Designing an antibody Fv against a Phytophthora RNase H-like domain-containing protein

The target is a reverse transcriptase/retrotransposon-derived protein RNase H-like domain-containing protein from Phytophthora: MEYLGHDLTPEGIQPTDRTVTAVKEFPTPTDEAAVRRFVALAGYYRKFMPGFGTKLAPLTKMLRKSAEWEWGAAQEEAFLWAKTRLSMKPVLIYPDYNLPFKLTTDASKVGLGAVLSQDQGRGDQPVASVV

The starting Fv, numbered sequentially along each chain, is: VH: EVKLEESGGGLVQPGGSMKLSCAASGFIFDFAQLDWVRQSPEKGLEWVAEIDFELLDYATNYAESVKGRFTISRDDSRSVVYLQMNNLKPEDTGIYYCTGEQFEYWGQGTTLTVSS VL: DIVLTQSPASLAVSLGQRATISCRASESVTKSKFQKLNWFQQKAGQPPKFLIYAASTLQSGVPARFSGSGSGTDFSLIIHPVEEDDTAVYFCQQSYGDPDTFGGGTKLEIK

Folding the sequences together gives this model.
Amino acid sequence: MEYLGHDLTPEGIQPTDRTVTAVKEFPTPTDEAAVRRFVALAGYYRKFMPGFGTKLAPLTKMLRKSAEWEWGAAQEEAFLWAKTRLSMKPVLIYPDYNLPFKLTTDASKVGLGAVLSQDQGRGDQPVASVV
Amino acid sequence: EVKLEESGGGLVQPGGSMKLSCAASGFIFDFAQLDWVRQSPEKGLEWVAEIDFELLDYATNYAESVKGRFTISRDDSRSVVYLQMNNLKPEDTGIYYCTGEQFEYWGQGTTLTVSS
Amino acid sequence: DIVLTQSPASLAVSLGQRATISCRASESVTKSKFQKLNWFQQKAGQPPKFLIYAASTLQSGVPARFSGSGSGTDFSLIIHPVEEDDTAVYFCQQSYGDPDTFGGGTKLEIK
């Protein structure tokens, strides 16, 4: 079942197959422009990817003007980590209606109006997004 | 559709201050580099300032002609980039464009005139 | 600063013919294997529009009659066949050096 760009499952709410597929099928970047596109796309899903900043550092450092192009093991590992992480379950958690919710409205750039989060003991985790 | 909408331009006297704003939508703002570029008949297109995104430490850089006078900043929650301009000079006159993603996206521009 | 010198400053070309615009950089703009040289189109009253990056790669949505070539310090933008809609000023821009710089522009008119 798809709801607000997410699938409802017994394990939680996840990004839809359509939105996750763009990251999973992204070809290995061959230039800085492709790296920028990948980082932006994967970064949209950063709430589903614990440690995003640290894990993608080999790619984001290439976006600095002084950086030389290099696609080696570190870059390949970061790229594959991002693609693999979005295939893991669960990505969204079921809401606990006895606990407070936090509304985050910084997702409007890609057609999501807001992200609803909740701290169930492990810090804020997304429970839904609103278009 | 990507949109960049600048505002805040106008007429100001030399030595004055002005703050430009640029509201952005249609692209992933939080992971984009944002720039200000200005255009005048005398100097053509001239890069002014840049600001990177959070994972690149919001790093900023400025054209030498504006260093110490201009400050670029961003508010990711509102998808807005700003240019605070102090101690304005006549040579700062021009159309100021907000740009995103290494000049891939451009706003319509807002005109700044620095004149007595 | 890396100076980009465009030639000619203006150009009048008959409909259907070839327009060639040159850009010479004061120093090489090659980083690794990549040419950090871009081309923009600016029509009257509009902001610049991104046409070509990495010297020769067309931006999505740009017609195939635009092409770019060159490496190091010498670059060309070619428009063939030229159409009425191509009346504009064309700029090269480099992103190799700090700061980013633009060429002075080349005005294209259709005879």
């Amino acid at each position: 079942m798809e709801y607000l760009g997410h699938d409802l499952t017994p394990e939680g709410i996840q990004p839809t197959d359509r939105t996750v597929t763009a990251v999973k099928e992204f070809p290995t970047p061959t230039d800085e422009a492709a790296v920028r596109r990948f980082v932006a796309l994967a970064g949209y899903y950063r709430k589903f990817m614990p440690g995003f900043g640290t894990k993608l550092a080999p790619l984001t450092k290439m976006l600095r003007k002084s950086a030389e192009w290099e696609w080696g093991a570190a870059q390949e590992e970061a790229f594959l980590w991002a693609k693999t992480r979005l295939s893991m379950k669960p990505v969204l958690i079921y809401p606990d209606y006895n606990l407070p919710f936090k509304l985050t409205t910084d997702a409007s750039k890609v057609g999501l109006g807001a992200v609803l989060s909740q701290d169930q003991g492990r810090g804020d985790q997304p429970v839904a997004s609103v278009v | 559709e990507v949109k960049l909408e600048e505002s805040g331009g106008g007429l100001v006297q030399p030595g004055g201050s002005m703050k430009l704003s640029c509201a952005a939508s249609g692209f992933i703002f939080d992971f984009a580099q944002l720039d200000w570029v200005r255009q005048s008949p005398e100097k053509g297109l001239e890069w002014v300032a840049e600001i990177d995104f959070e994972l690149l430490d919001y790093a900023t850089n400025y054209a030498e002609s504006v260093k110490g006078r201009f400050t670029i900043s961003r508010d990711d929650s509102r998808s807005v980039v700003y240019l605070q301009m102090n101690n304005l000079k006549p040579e700062d006159t021009g159309i100021y464009y907000c740009t995103g993603e290494q000049f891939e996206y451009w706003g319509q521009g807002t005109t700044l005139t620095v004149s007595s | 600063d890396i100076v980009l010198t465009q030639s000619p400053a203006s150009l009048a070309v008959s409909l259907g013919q070839r327009a060639t615009i040159s850009c010479r950089a004061s120093e090489s703009v090659t980083k690794s294997k990549f040419q950090k040289l871009n081309w923009f189109q600016q029509k009257a009253g509009q902001p610049p529009k991104f046409l070509i990056y990495a010297a020769s790669t067309l931006q999505s949505g740009v017609p195939a009659r635009f092409s770019g070539s060159g490496s190091g310090t010498d670059f060309s933008l070619i428009i063939h066949p030229v159409e009425e809609d191509d009346t504009a000023v064309y700029f090269c821009q480099q992103s190799y050096g700090d700061p980013d710089t633009f060429g002075g522009g080349t005005k294209l008119e259709i005879k």

Every structure and binding outcome here is predicted by computation rather than measured.

Variant 1. In the starting design, the first template, VH L55 in CDR-H2 rests against target F52 and G53. What follows from changing L to M at position 55?

Prediction: Affinity is about the same. Methionine keeps those contacts and also reaches target T60, so one flexible nonpolar side chain seems able to replace another here. The template keeps leucine.

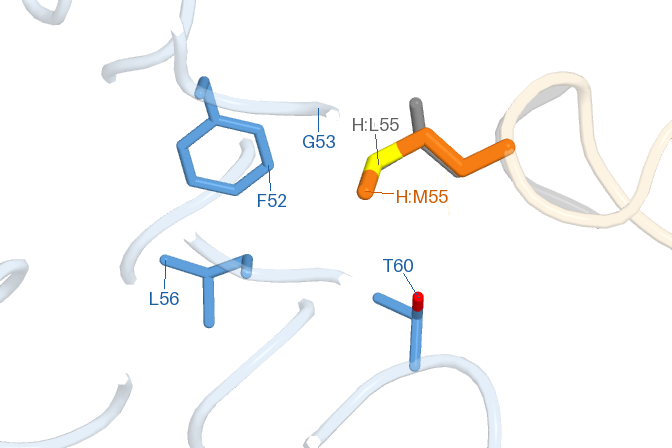
VH L to M at position 55 near target F52, G53 and T60, with the old side chain gray, the new one orange and target residues blue. In every panel, a dashed line is a polar contact in that particular model; the text follows the consensus of the predictions, so the two can differ.

Variant 2. VL F34 in CDR-L1 lies against target loop residues D31 and W69. How does F to Y at position 34 fare?

Prediction: It is expected to be a much weaker binder, and phenylalanine stays. The complex cannot be modelled reliably, so the new contacts are unknown. The added hydroxyl may lack room or a hydrogen-bonding partner.

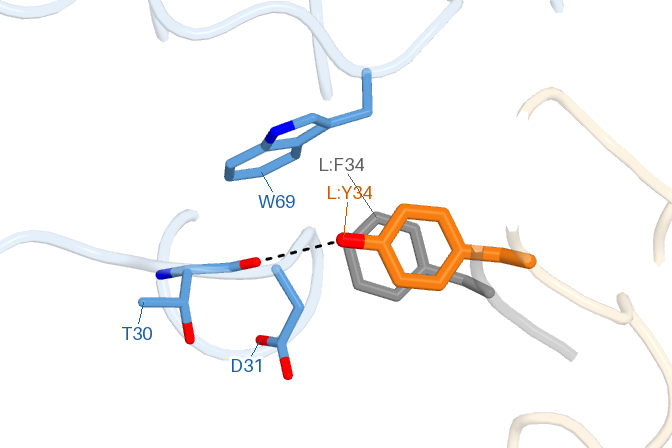
VL F to Y at position 34, with target T30, D31 and W69.

Variant 3. VH I28 in CDR-H1 touches A40 on a target helix. What is the effect of I to Y at position 28?

Prediction: The calculation strongly disfavors it, and it is dropped. No dependable binding arrangement emerges to show why, though a large, rigid ring may not fit against this helix.

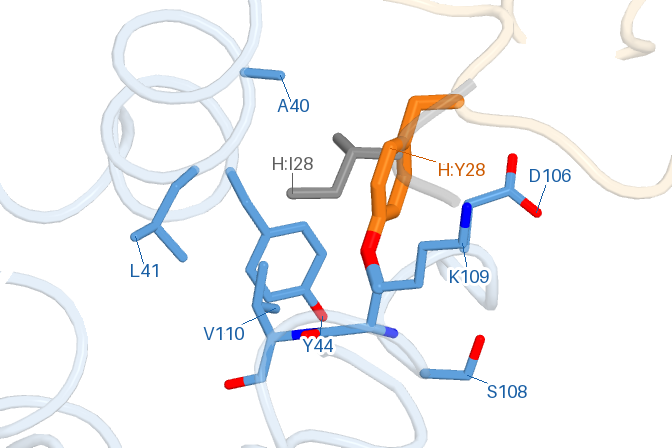
VH I to Y at position 28, with target residues including A40, L41 and Y44.

Variant 4. VH E101 in CDR-H3 only grazes target R36 and A40. What happens with E to F at position 101?

Prediction: The variant is expected to be a stronger binder and becomes the template. Phenylalanine settles against target R36, R37 and A40. Nearby arginines might suggest keeping an acid, but the glutamate makes no steady salt bridge. Arginine also offers a hydrocarbon stem and a flat charged end, which probably suit an aromatic ring.

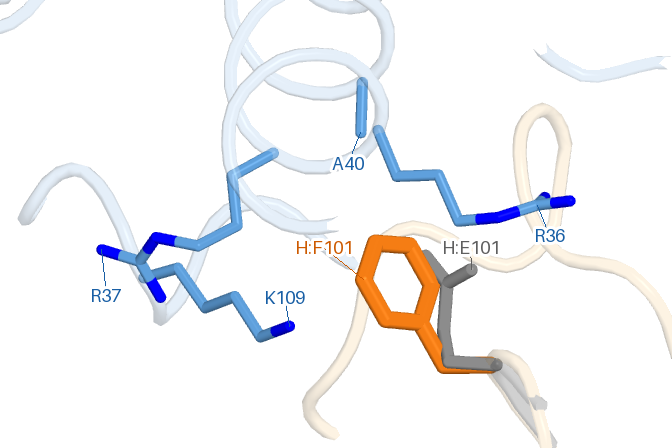
VH E to F at position 101, with target R36, R37 and A40 and the old binder laid onto the new pose.

Variant 5. VH F27 in CDR-H1 has no lasting contact with the target. Does F to L at position 27 matter?

Prediction: The calculation is essentially indifferent. Leucine makes no lasting contact either, and presumably fills much the same role within the antibody. Phenylalanine remains.

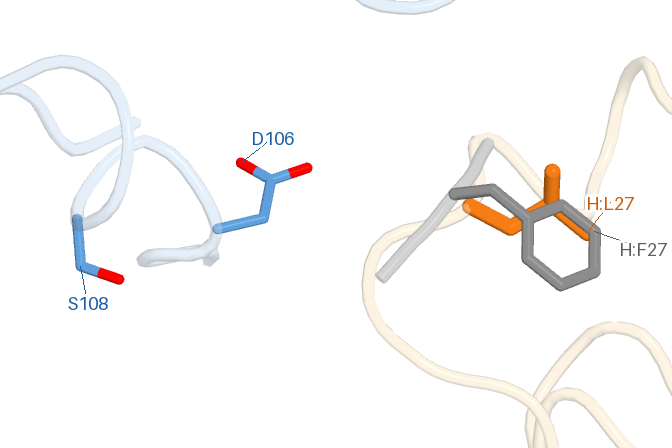
VH F to L at position 27, with target D106 and S108.

Variant 6. The template still has VH I28 against target A40. How does I to N at position 28 compare?

Prediction: Predicted affinity is higher, and this is the new template. Asparagine hydrogen-bonds to the backbone of target A40 and lies against Y44, while its own backbone hydrogen-bonds to Y44. Nearby, target R46 trades its salt bridge with VH D30 for one with VH E54, and VH L56 gains contact with target L63. A compact amide probably uses backbone bonding that isoleucine cannot, without the bulk of tyrosine.

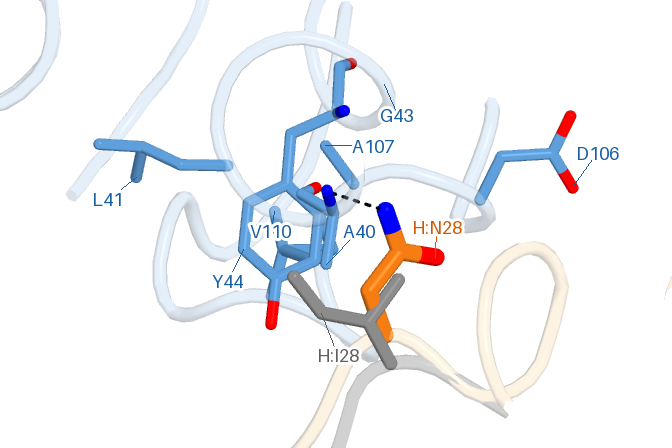
VH I to N at position 28, with target residues including A40, G43 and Y44.

Variant 7. VL K31 in CDR-L1 hydrogen-bonds to the backbone of target loop residues K65 and A67. What does K to L at position 31 do?

Prediction: It is expected to hurt greatly, so lysine stays. Leucine merely leans on target E68, and VL S32 loses its hydrogen bond to that residue. A new backbone hydrogen bond from VL S95 to target K65 does not compensate. Lysine's amino group likely secures this loop in a way a hydrocarbon cannot.

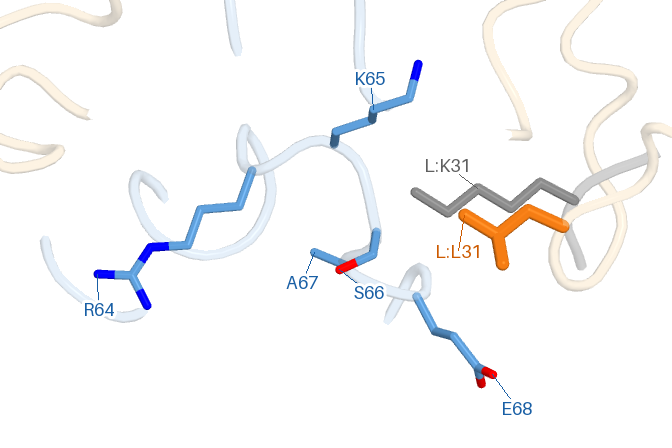
VL K to L at position 31, with the target loop from R64 to E68.

Variant 8. VH Q102 in CDR-H3 sits against target R36. What results from Q to G at position 102?

Prediction: Predicted affinity is lower, and the template is unchanged. Glycine has no sustained target contact, and VH F101 also loses touch with R36, although VL K31 now meets target E68. Removing the side chain probably uncovers the arginine and loosens CDR-H3.

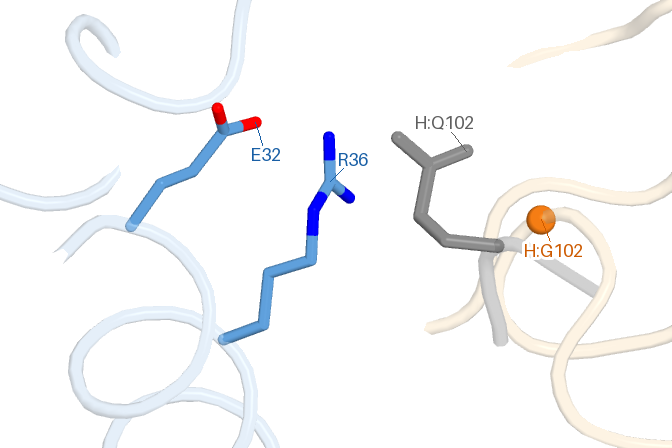
VH Q to G at position 102, with target E32 and R36.

Variant 9. VH L55 now lies against target R46 as well as F52 and G53. How does L to N at position 55 fare?

Prediction: The change is disfavored by the calculation and is not kept. Asparagine leaves that patch and touches target T60 instead. Target R46 switches from VH E54 back to VH D30, and VH F101 loses contact with target R36. Since methionine is tolerated, the patch seems to need a nonpolar side chain of reasonable length.

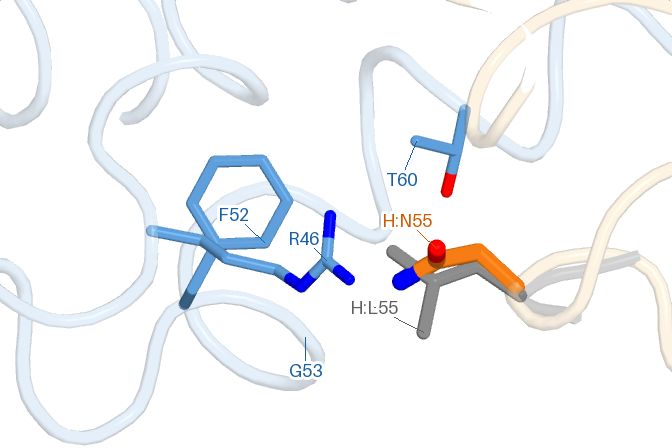
VH L to N at position 55, with target R46, F52, G53 and T60.

Variant 10. VL D100 in CDR-L3 forms a salt bridge with target K65. What about D to K at position 100?

Prediction: This is expected to be a weaker binder, and aspartate is retained. The new lysine finds no steady partner, and the backbone hydrogen bond from VL G97 to K65 disappears too. VH D30 and F31 gain contacts with target K109 and V39, respectively, but replacing attraction with repulsion at K65 likely costs more.

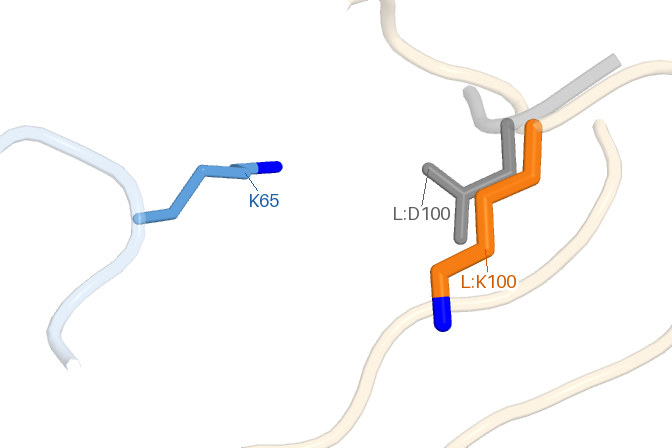
VL D to K at position 100, with target K65.

Variant 11. VH Q33 in CDR-H1 only brushes target R36. What comes of Q to N at position 33?

Prediction: Computed affinity is roughly unchanged, so glutamine stays. Asparagine hydrogen-bonds to R36, but VH N28 loses its backbone hydrogen bond to target Y44. The gain and loss may cancel.

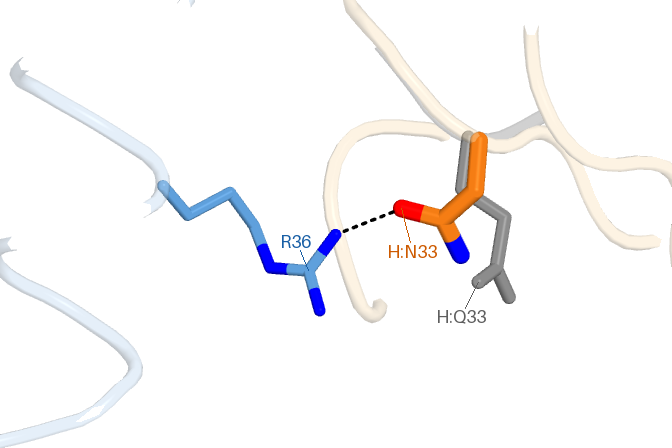
VH Q to N at position 33, with target R36.

Variant 12. VH F103 in CDR-H3 does not consistently touch the target. What is the effect of F to Y at position 103?

Prediction: It is expected neither to help nor to hurt, and is not adopted. Tyrosine also stays clear of the target, while VL K31 picks up contact with target E68. The hydroxyl is probably tolerated here, unlike at VL position 34, because it lies away from the target surface.

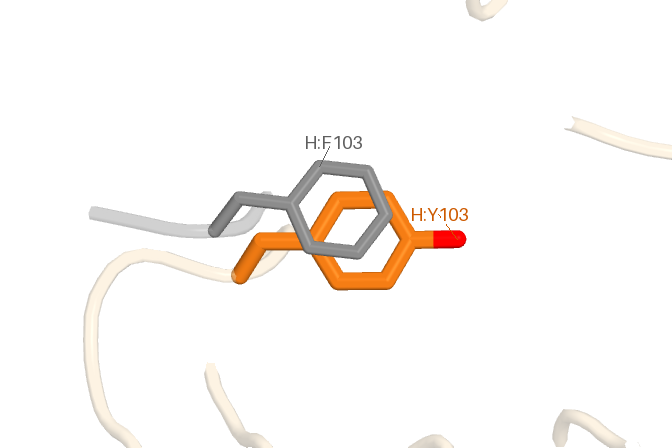
VH F to Y at position 103, with no target residue close enough to be drawn.

Variant 13. VH D52 in CDR-H2 has no stable target contact. How does D to E at position 52 compare?

Prediction: Predicted affinity is lower, and aspartate remains. Yet glutamate forms a salt bridge with target R36, VH Q102 hydrogen-bonds to R36, VH E50 pairs with target K65, and VH F53 touches target V39. The backbone hydrogen bond from VL G97 to K65 is lost. These contacts do not readily explain the result, a reminder that added interactions need not improve a design.

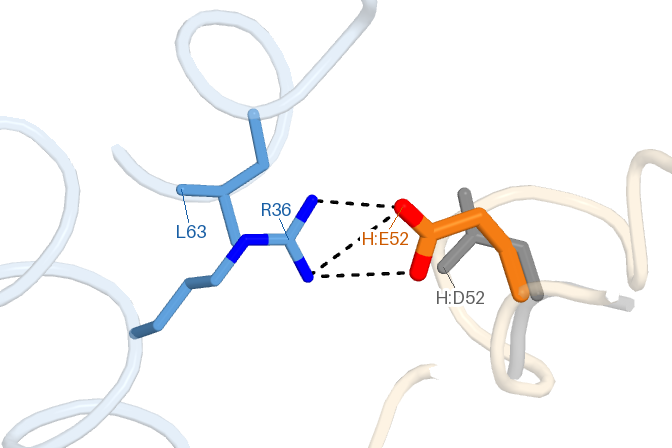
VH D to E at position 52, with target R36 and L63.

Variant 14. The template has VH Q102 resting on target R36. What follows from Q to W at position 102?

Prediction: The change is expected to help, and this variant becomes the template. Tryptophan keeps contact with R36 and extends to target L63. VL K31 gains contact with target E68, while VL K36 comes close to the like-charged target R36. Together with the glycine result, this suggests that the position rewards covering surface, with the broad indole ring spanning arginine and leucine.

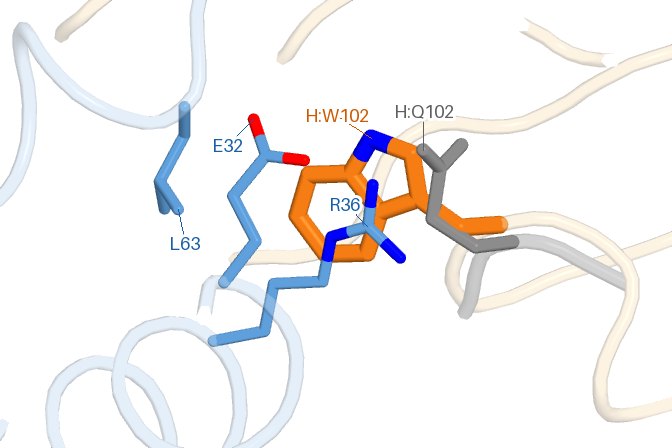
VH Q to W at position 102, with target E32, R36 and L63.

Variant 15. VL S32 in CDR-L1 hydrogen-bonds to target E68 and the backbone of W69, and also lies against W69. What happens with S to Y at position 32?

Prediction: The variant is expected to bind about as well as the template, which keeps serine. Tyrosine rests on W69 without those hydrogen bonds, and VL K31 trades contact with target E68 for a salt bridge with target E32. Ring packing and the new charge pair may offset the losses.

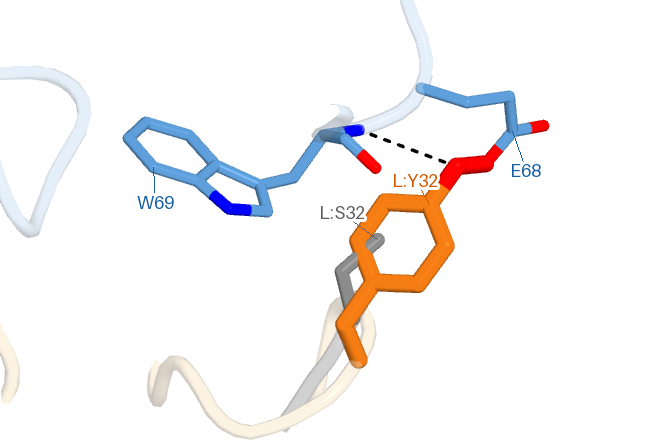
VL S to Y at position 32, with target E68 and W69 and the old binder laid onto the new pose.

The best design overall is variant 14, which carries three VH changes: I to N at position 28, E to F at position 101 and Q to W at position 102. It is expected to be a much stronger binder than the starting design, and its interface is modelled with confidence.

Its sequence is: VH: EVKLEESGGGLVQPGGSMKLSCAASGFNFDFAQLDWVRQSPEKGLEWVAEIDFELLDYATNYAESVKGRFTISRDDSRSVVYLQMNNLKPEDTGIYYCTGFWFEYWGQGTTLTVSS VL: DIVLTQSPASLAVSLGQRATISCRASESVTKSKFQKLNWFQQKAGQPPKFLIYAASTLQSGVPARFSGSGSGTDFSLIIHPVEEDDTAVYFCQQSYGDPDTFGGGTKLEIK

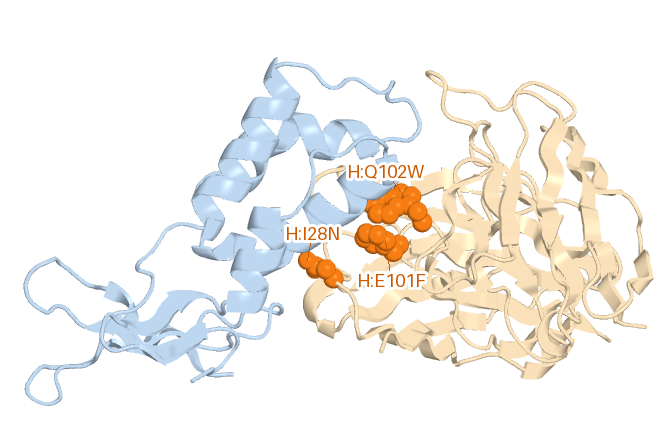
The whole final complex, with the target pale blue, the binder pale orange and side chains that differ from the start as orange spheres.

Against this target, the predictions favor aromatic side chains at VH 101 and 102 to cover target R36, R37, A40 and L63. They favor a small amide at VH 28 to hydrogen-bond near target A40 and Y44, and leucine or methionine at VH 55 against target F52 and G53. On the target loops, they favor lysine at VL 31 for the backbone of K65 and A67, an acid at VL 100 for the charge of K65, and phenylalanine at VL 34 against D31 and W69.

The final model also has VH F31, F53 and L56 packed against the target, and salt bridges from VH D30, E54, D57 and E104 to target K109, R46, R64 and R37, respectively, and from VL K36 to target E32. No variant tests these positions directly.

The predictions most strongly disfavor tyrosine at VH 28 or VL 34 and leucine at VL 31. They also argue against removing the side chain at VH 102, placing a short polar residue at VH 55, reversing the charge at VL 100, or lengthening the acid at VH 52, even though that adds a salt bridge.